# Substitutions in a minibinder against a PilT domain-containing protein

The target is a PilT domain-containing protein from Cystobacterineae.

Target sequence: MTPALPPLSVVLDTNVVLDLYVFEDPATRVLWEALEAGRVVAWVEEGMLAELGFVLASRNFLPGRQVDARRTALERYRARARLLREGEGAPVVELPRCKDRDDQRFLVLAARARVDWLVSKDKRVLSMADRRELPFTILTLRQAVARLEASRG

Starting binder sequence: SKESKERIRKYANEMIKMIVEELNMTKEEEKEYRELSKKIAKSKSDEEAEKYIKKVEELFKRKGLKEENYGVIFLFALVLILAGNNEESQ

All structures and binding effects described here are computed, and laboratory measurements could give different results.

## 1. Ser4Arg, Asn69Gln and Leu75Asp

With the binder substitutions Ser4Arg, Asn69Gln and Leu75Asp, predicted binding is stronger than for the starting design. In helix 1, Ser4 only grazes the target, whereas Arg4 forms salt bridges with target Glu45 and Glu86. In helix 4, position 69 loses its packing against target Val67, and position 75 shifts from target Leu56 and Ala57 to Leu74. The new charge pairs may help, but the three effects cannot be separated. This variant becomes the current lead.

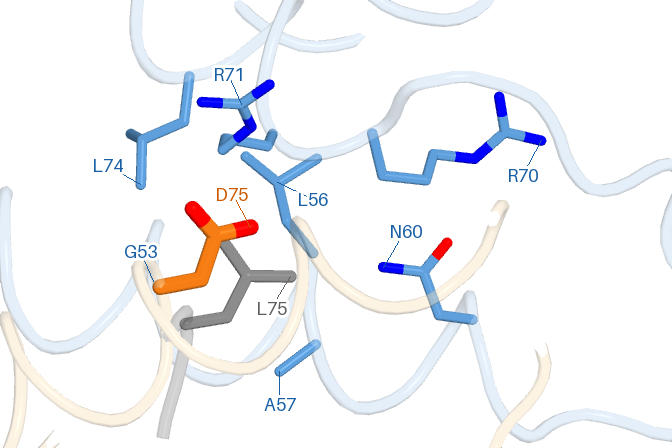
Leu75Asp, with the old side chain in gray, the new one in orange and target residues, including Leu56, Ala57 and Leu74, in blue. In every panel, a dashed line is a polar contact in that particular model; some don't hold up in repeat predictions, and the text doesn't count them.

## 2. Leu78Asp

Leu78Asp makes predicted binding far weaker than that of the current lead. Binder Leu78, in helix 4, rests against target Leu74 and Arg78, and the variant has no reliable bound arrangement. Aspartate could in principle pair with the arginine, but the lost nonpolar packing probably matters more. Leu78 is retained.

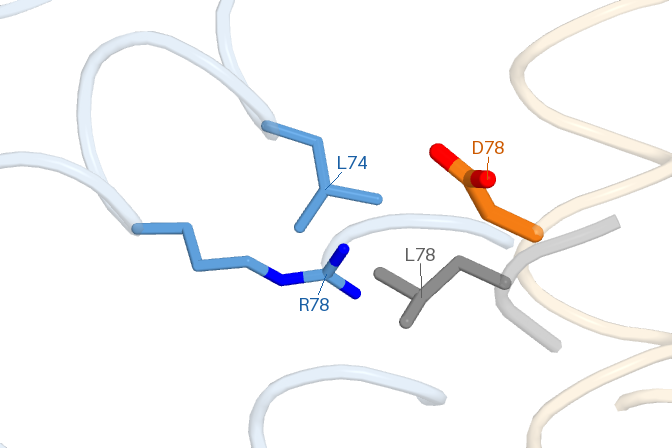
Leu78Asp beside target Leu74 and Arg78.

## 3. Met18Asn and Leu78Asp

Combining Met18Asn with Leu78Asp also gives much weaker predicted binding. In the current lead, Met18 of helix 1 lies against target Ala57, Ser58 and Phe61. The variant cannot be placed on the target with confidence and is dropped. Because Leu78Asp does this alone, the result says little about position 18.

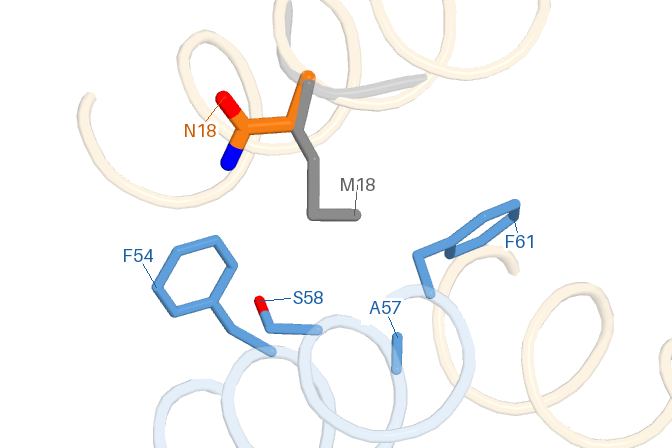
Met18Asn, overlaid on the earlier design's pose, with target Phe54, Ala57, Ser58 and Phe61.

## 4. Arg4Glu

Predicted binding is essentially unchanged by Arg4Glu. The salt bridges to target Glu45 and Glu86 disappear, as does a hydrogen bond from binder Asn86 to target Glu46. Glu4 sits near the like-charged target Glu45 but hydrogen-bonds to the backbone of target Gly47. That bond may compensate, or the bridges may contribute little. The current lead keeps Arg4.

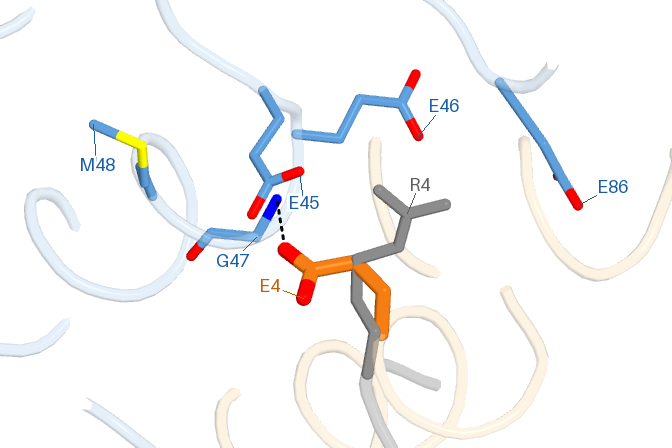
Arg4Glu with target Glu45, Glu46, Gly47 and Glu86.

## 5. Leu78Gly

The Leu78Gly variant has far weaker predicted binding and is set aside. Glycine removes the side chain that meets target Leu74 and Arg78, and no dependable complex emerges. Since both a charged and an uncharged replacement fare poorly, loss of leucine's packing is a plausible common cause, although both residues may also destabilize the helix.

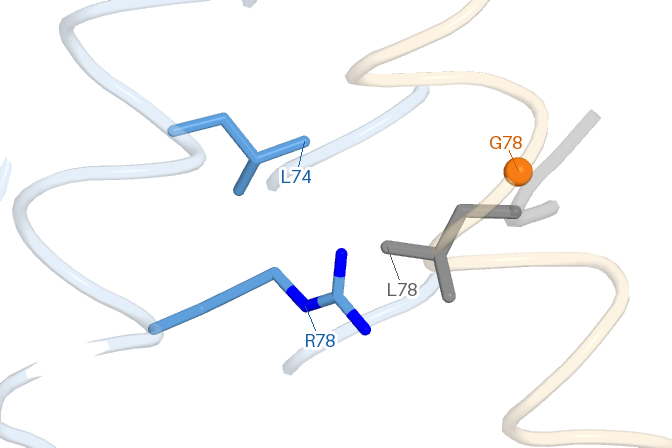
Leu78Gly, superimposed on the earlier design's pose, near target Leu74 and Arg78.

## 6. Met18Asn

On its own, Met18Asn leaves predicted binding much weaker. Methionine's flexible, nonpolar chain spans target Ala57, Ser58 and Phe61, while with asparagine the binder's placement is uncertain. A short polar amide is presumably a poor partner for this largely nonpolar patch. Met18 stays.

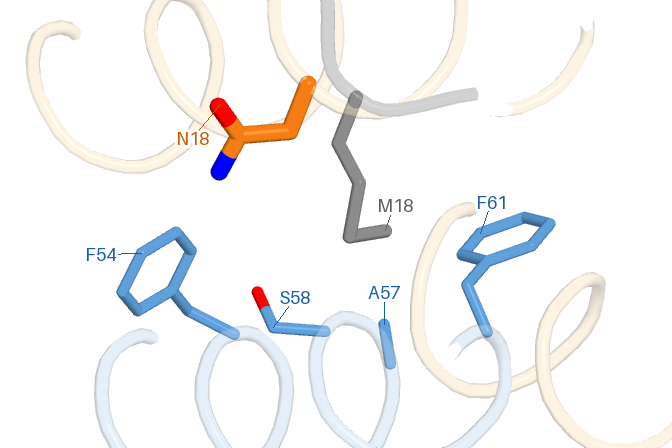
Met18Asn alongside target Phe54, Ala57, Ser58 and Phe61.

## 7. Glu22Ile, Asp75Ile and Leu82Asn

Together, Glu22Ile, Asp75Ile and Leu82Asn make predicted binding far weaker, and none is kept. In the current lead, Glu22 contacts target Phe61, Asp75 contacts target Leu74, and Leu82 in helix 4 nestles against target Glu46, Leu49 and Ala50. The variant's own contacts cannot be assigned reliably. Making position 82 polar is a reasonable suspect, but it is not tested separately.

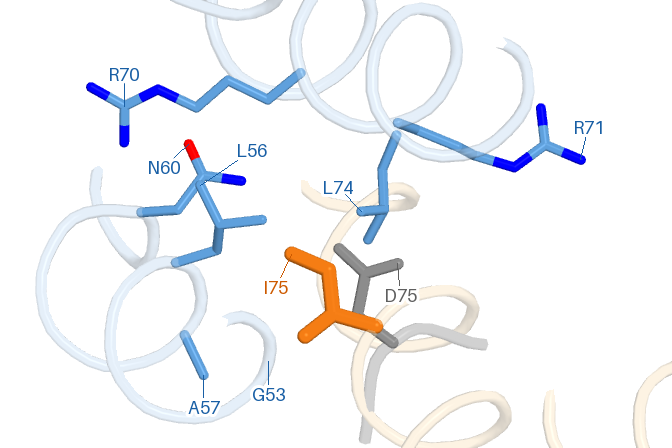
Asp75Ile amid target residues including Leu56, Ala57 and Leu74.

## 8. Met18Ser

Predicted binding is much weaker with Met18Ser, which is discarded. No well-defined complex is obtained, and serine is probably too short to cover target Ala57, Ser58 and Phe61 as methionine does. Taken with the asparagine result, this suggests that the position needs reach and nonpolar surface.

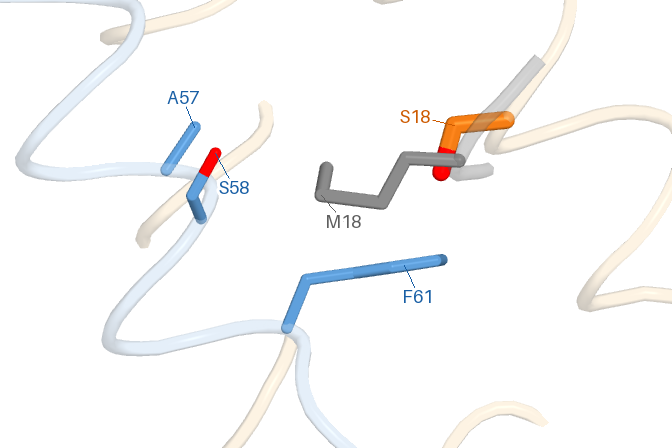
Met18Ser facing target Ala57, Ser58 and Phe61.

## 9. Tyr33Leu

Tyr33Leu gives stronger predicted binding, and the variant becomes the current lead. Neither side chain at this helix 2 position makes a persistent target contact. Elsewhere, binder Arg7 gains a salt bridge to target Glu45, and binder Met15 and Val79 gain packing with target Gly53 and Ala50, respectively. Binder Phe76 loses contact with target Ala57 and Phe61. The effect appears indirect, perhaps through an adjustment in how the binder's helices fit together.

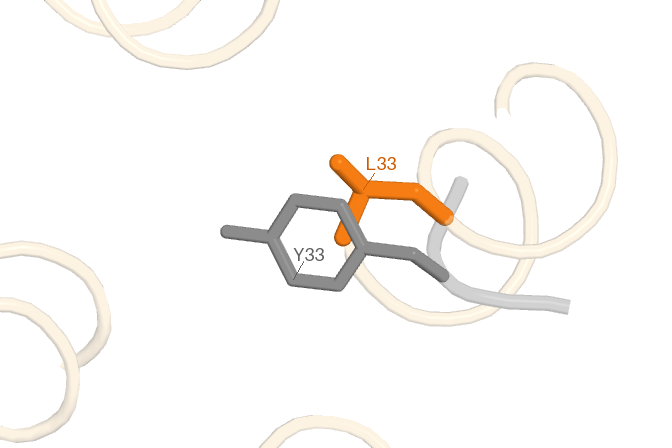
Tyr33Leu, with no target residue near enough to be drawn.

## 10. Arg4Glu and Glu68Gly

Pairing Arg4Glu with Glu68Gly leaves predicted binding about the same. Position 4 again trades its salt bridges for a hydrogen bond to the backbone of target Gly47, and binder Arg7 switches from target Glu45 to Glu51. In helix 4, Glu68 leans on target Gln66, which Gly68 only brushes. Neither original side chain seems essential, and the current lead stands.

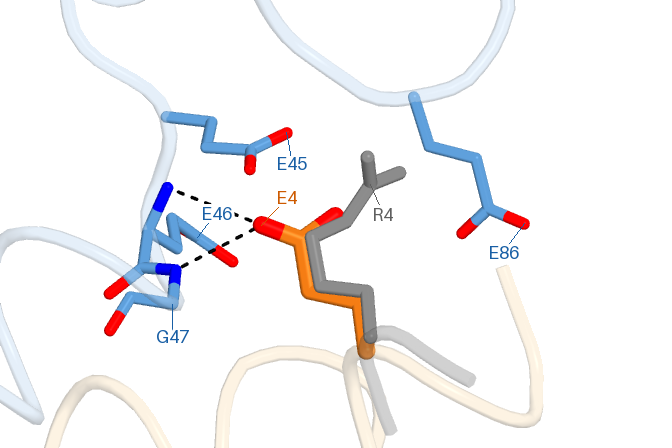
Arg4Glu near target Glu45, Glu46, Gly47 and Glu86.

## 11. Glu68Gly, Val72Phe and Leu78Gly

A variant carrying Glu68Gly, Val72Phe and Leu78Gly shows far weaker predicted binding and is not taken forward. Binder Val72, in helix 4, normally sits against target Ala57, Asn60 and Phe61, but no trustworthy arrangement is found here. Leu78Gly alone suffices for such a loss, so the larger side chain at position 72 cannot be judged.

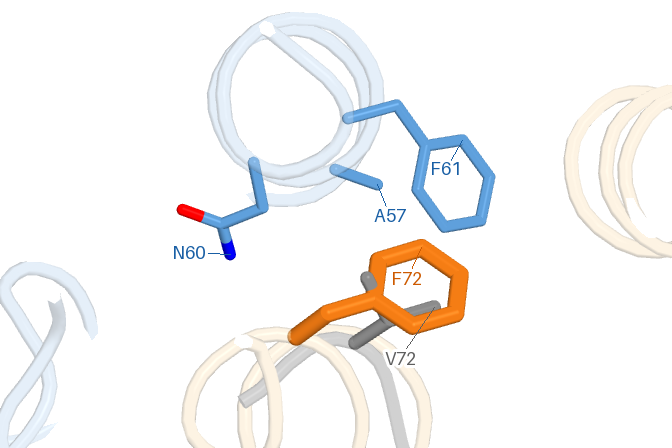
Val72Phe with target Ala57, Asn60 and Phe61.

## 12. Glu3Met and Glu68Phe

Glu3Met and Glu68Phe produce no appreciable change in predicted binding. Met3, in helix 1, gives up the salt bridge to target Arg101, while Phe68 contacts target Gln66 as glutamate does. Binder Arg7 moves from target Glu45 to Asp102. Both substituted positions appear tolerant of different chemistry, though neither substitution is adopted.

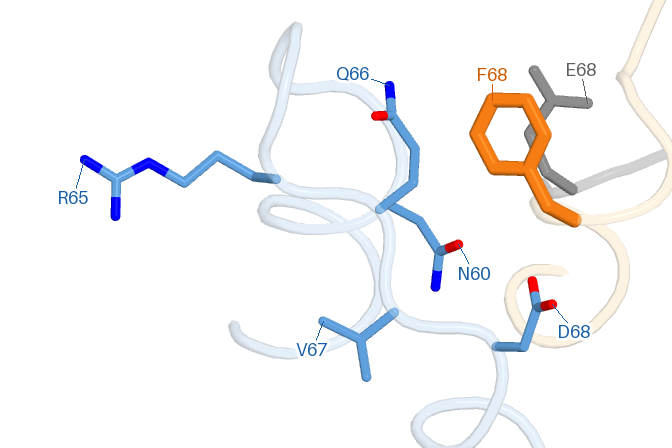
Glu68Phe near target Asn60, Arg65, Gln66, Val67 and Asp68.

## 13. Tyr11Gln, Met15Arg and Asp75Leu

Predicted binding becomes much weaker with Tyr11Gln, Met15Arg and Asp75Leu, so the current lead is retained. On helix 1, Tyr11 covers target Ala50, Glu51 and Phe54, and Met15 covers target Gly53 and Phe54. The variant has no convincing docked position. Since the starting design accommodates Leu75, the polar and charged replacements around target Phe54 are the likelier cause, although neither is isolated.

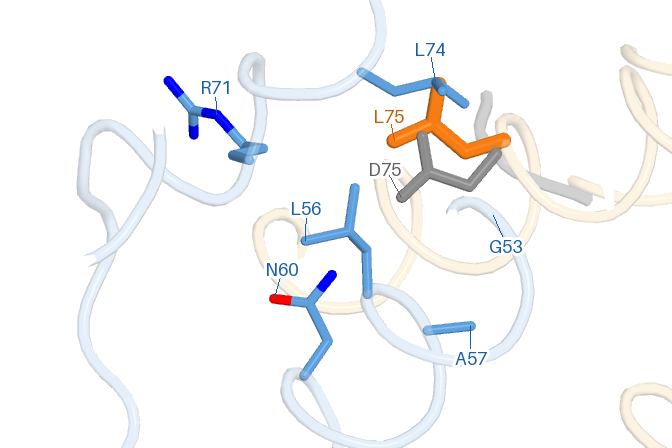
Asp75Leu, laid onto the earlier design's pose, with target residues including Leu56, Ala57 and Leu74.

## 14. Phe74Pro and Asn86Arg

With Phe74Pro and Asn86Arg, predicted binding is stronger, and both enter the current lead. In helix 4, Phe74 has no lasting target contact, and Pro74 only skims target Thr72 and Glu75. Loop residue Asn86 hydrogen-bonds to target Glu46, whereas Arg86 has no regular partner on the target.

Binder Arg4 and Lys5 now form salt bridges with target Glu46, with Arg4 leaving target Glu45. Binder Val72 and Leu82 lose target Ala57 and Ala50, respectively. The rearranged charge pairs may contribute, but the substituted residues' own contacts do not explain the gain.

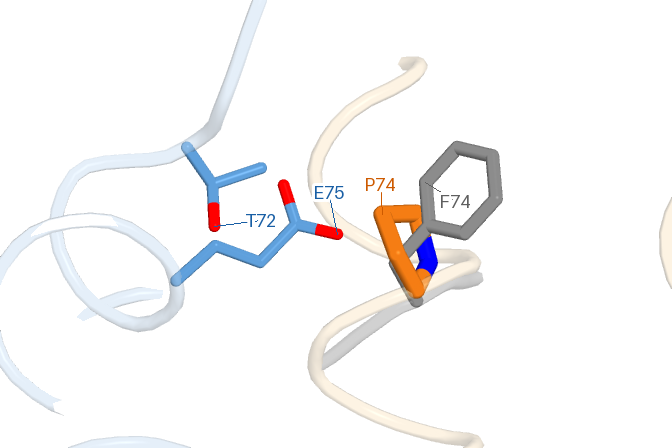
Phe74Pro beside target Thr72 and Glu75.

## 15. Met18His, Val72Phe and Asp75Trp

Met18His, Val72Phe and Asp75Trp yield far weaker predicted binding and are rejected. Trp75 loses aspartate's hydrogen bond to target Thr72 but spreads over target Leu52, Gly53, Leu56, Leu74 and Arg78. Position 72 moves from target Asn60 and Phe61 to Ala57, and His18 keeps only a faint contact with target Ser58.

Two binder positions thus let go of target Phe61, and the broad tryptophan contact does not rescue the variant. Loss of Met18 would fit the earlier results at that position, though the other substitutions may share responsibility.

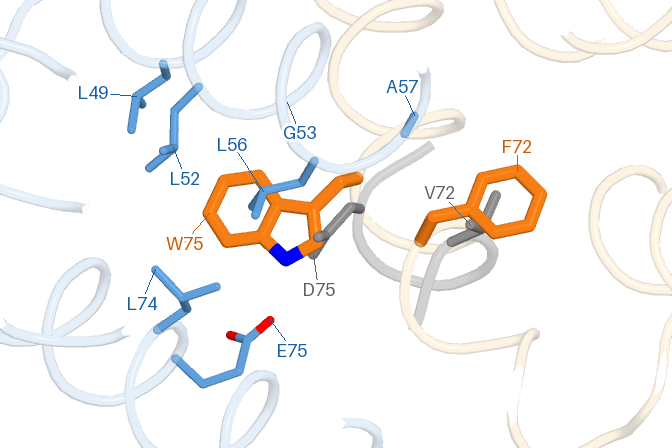
Asp75Trp and Val72Phe with target residues including Leu52, Gly53, Leu56, Ala57 and Leu74.

## 16. Leu82Asn and Glu88Lys

For Leu82Asn with Glu88Lys, predicted binding is much weaker, and neither is kept. In the current lead, Leu82 touches target Glu46 and Leu49, and loop residue Glu88 forms a salt bridge with target Arg85. The variant's binding geometry is unresolved. Lost packing, repulsion between Lys88 and target Arg85, or both could be responsible.

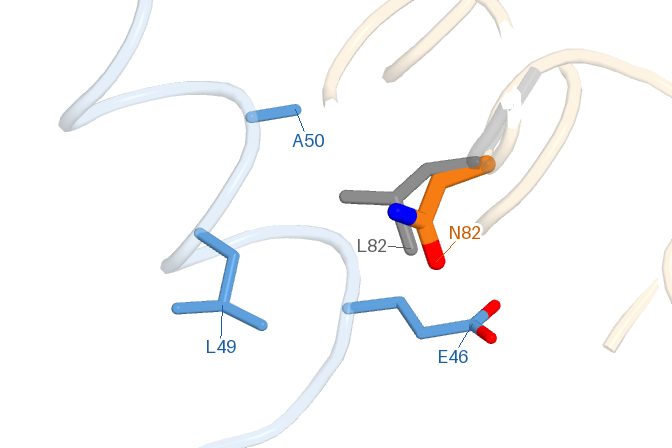
Leu82Asn, overlaid on the earlier design's pose, with target Glu46, Leu49 and Ala50.

## 17. Glu88Asp

Glu88Asp leaves predicted binding largely unaltered and is not adopted. The shorter acid no longer pairs with target Arg85, and binder Arg4 returns from target Glu46 to Glu45. The Arg85 bridge therefore seems dispensable, which points toward Leu82Asn in the preceding variant without excluding an effect of charge reversal.

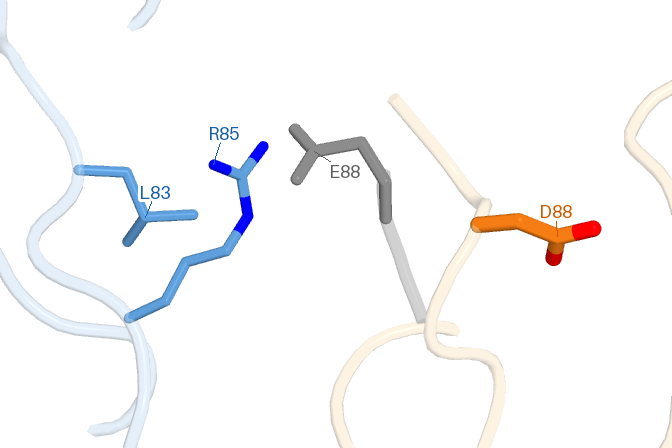
Glu88Asp near target Leu83 and Arg85.

## Final design and target preferences

The best design is variant 14, carrying Ser4Arg, Tyr33Leu, Asn69Gln, Phe74Pro, Leu75Asp and Asn86Arg. Its predicted binding is far stronger than that of the starting design, and its interface is modelled with confidence.

Final binder sequence: SKERKERIRKYANEMIKMIVEELNMTKEEEKELRELSKKIAKSKSDEEAEKYIKKVEELFKRKGLKEEQYGVIPDFALVLILAGNREESQ

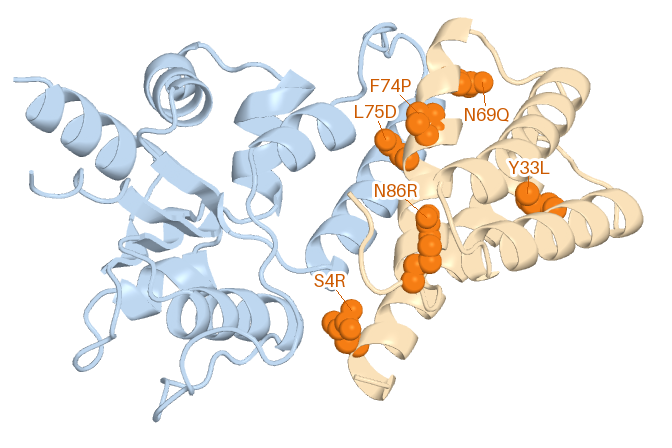
The final complex, with the target in pale blue, the binder in pale orange and side chains that differ from the start as orange spheres.

The predictions favor a largely nonpolar face on binder helices 1 and 4. The evidence is clearest for the long side chain of Met18, against target Ala57, Ser58 and Phe61, and for Leu78, against target Leu74 and Arg78. Combined substitutions suggest also keeping aromatic Tyr11 and nonpolar Met15 around target Phe54, and Leu82 beside target Leu49.

Around this face, the best design places basic Arg4 and Lys5 by target Glu46, and Asp75 by target Thr72, although the salt bridges from binder positions 3, 4 and 88 can be lost with little predicted effect. Changes away from the interface can also help, as at binder position 33. Above all, the predictions favor avoiding small, polar or charged replacements at the nonpolar anchors, even when a bulky residue adds contacts elsewhere.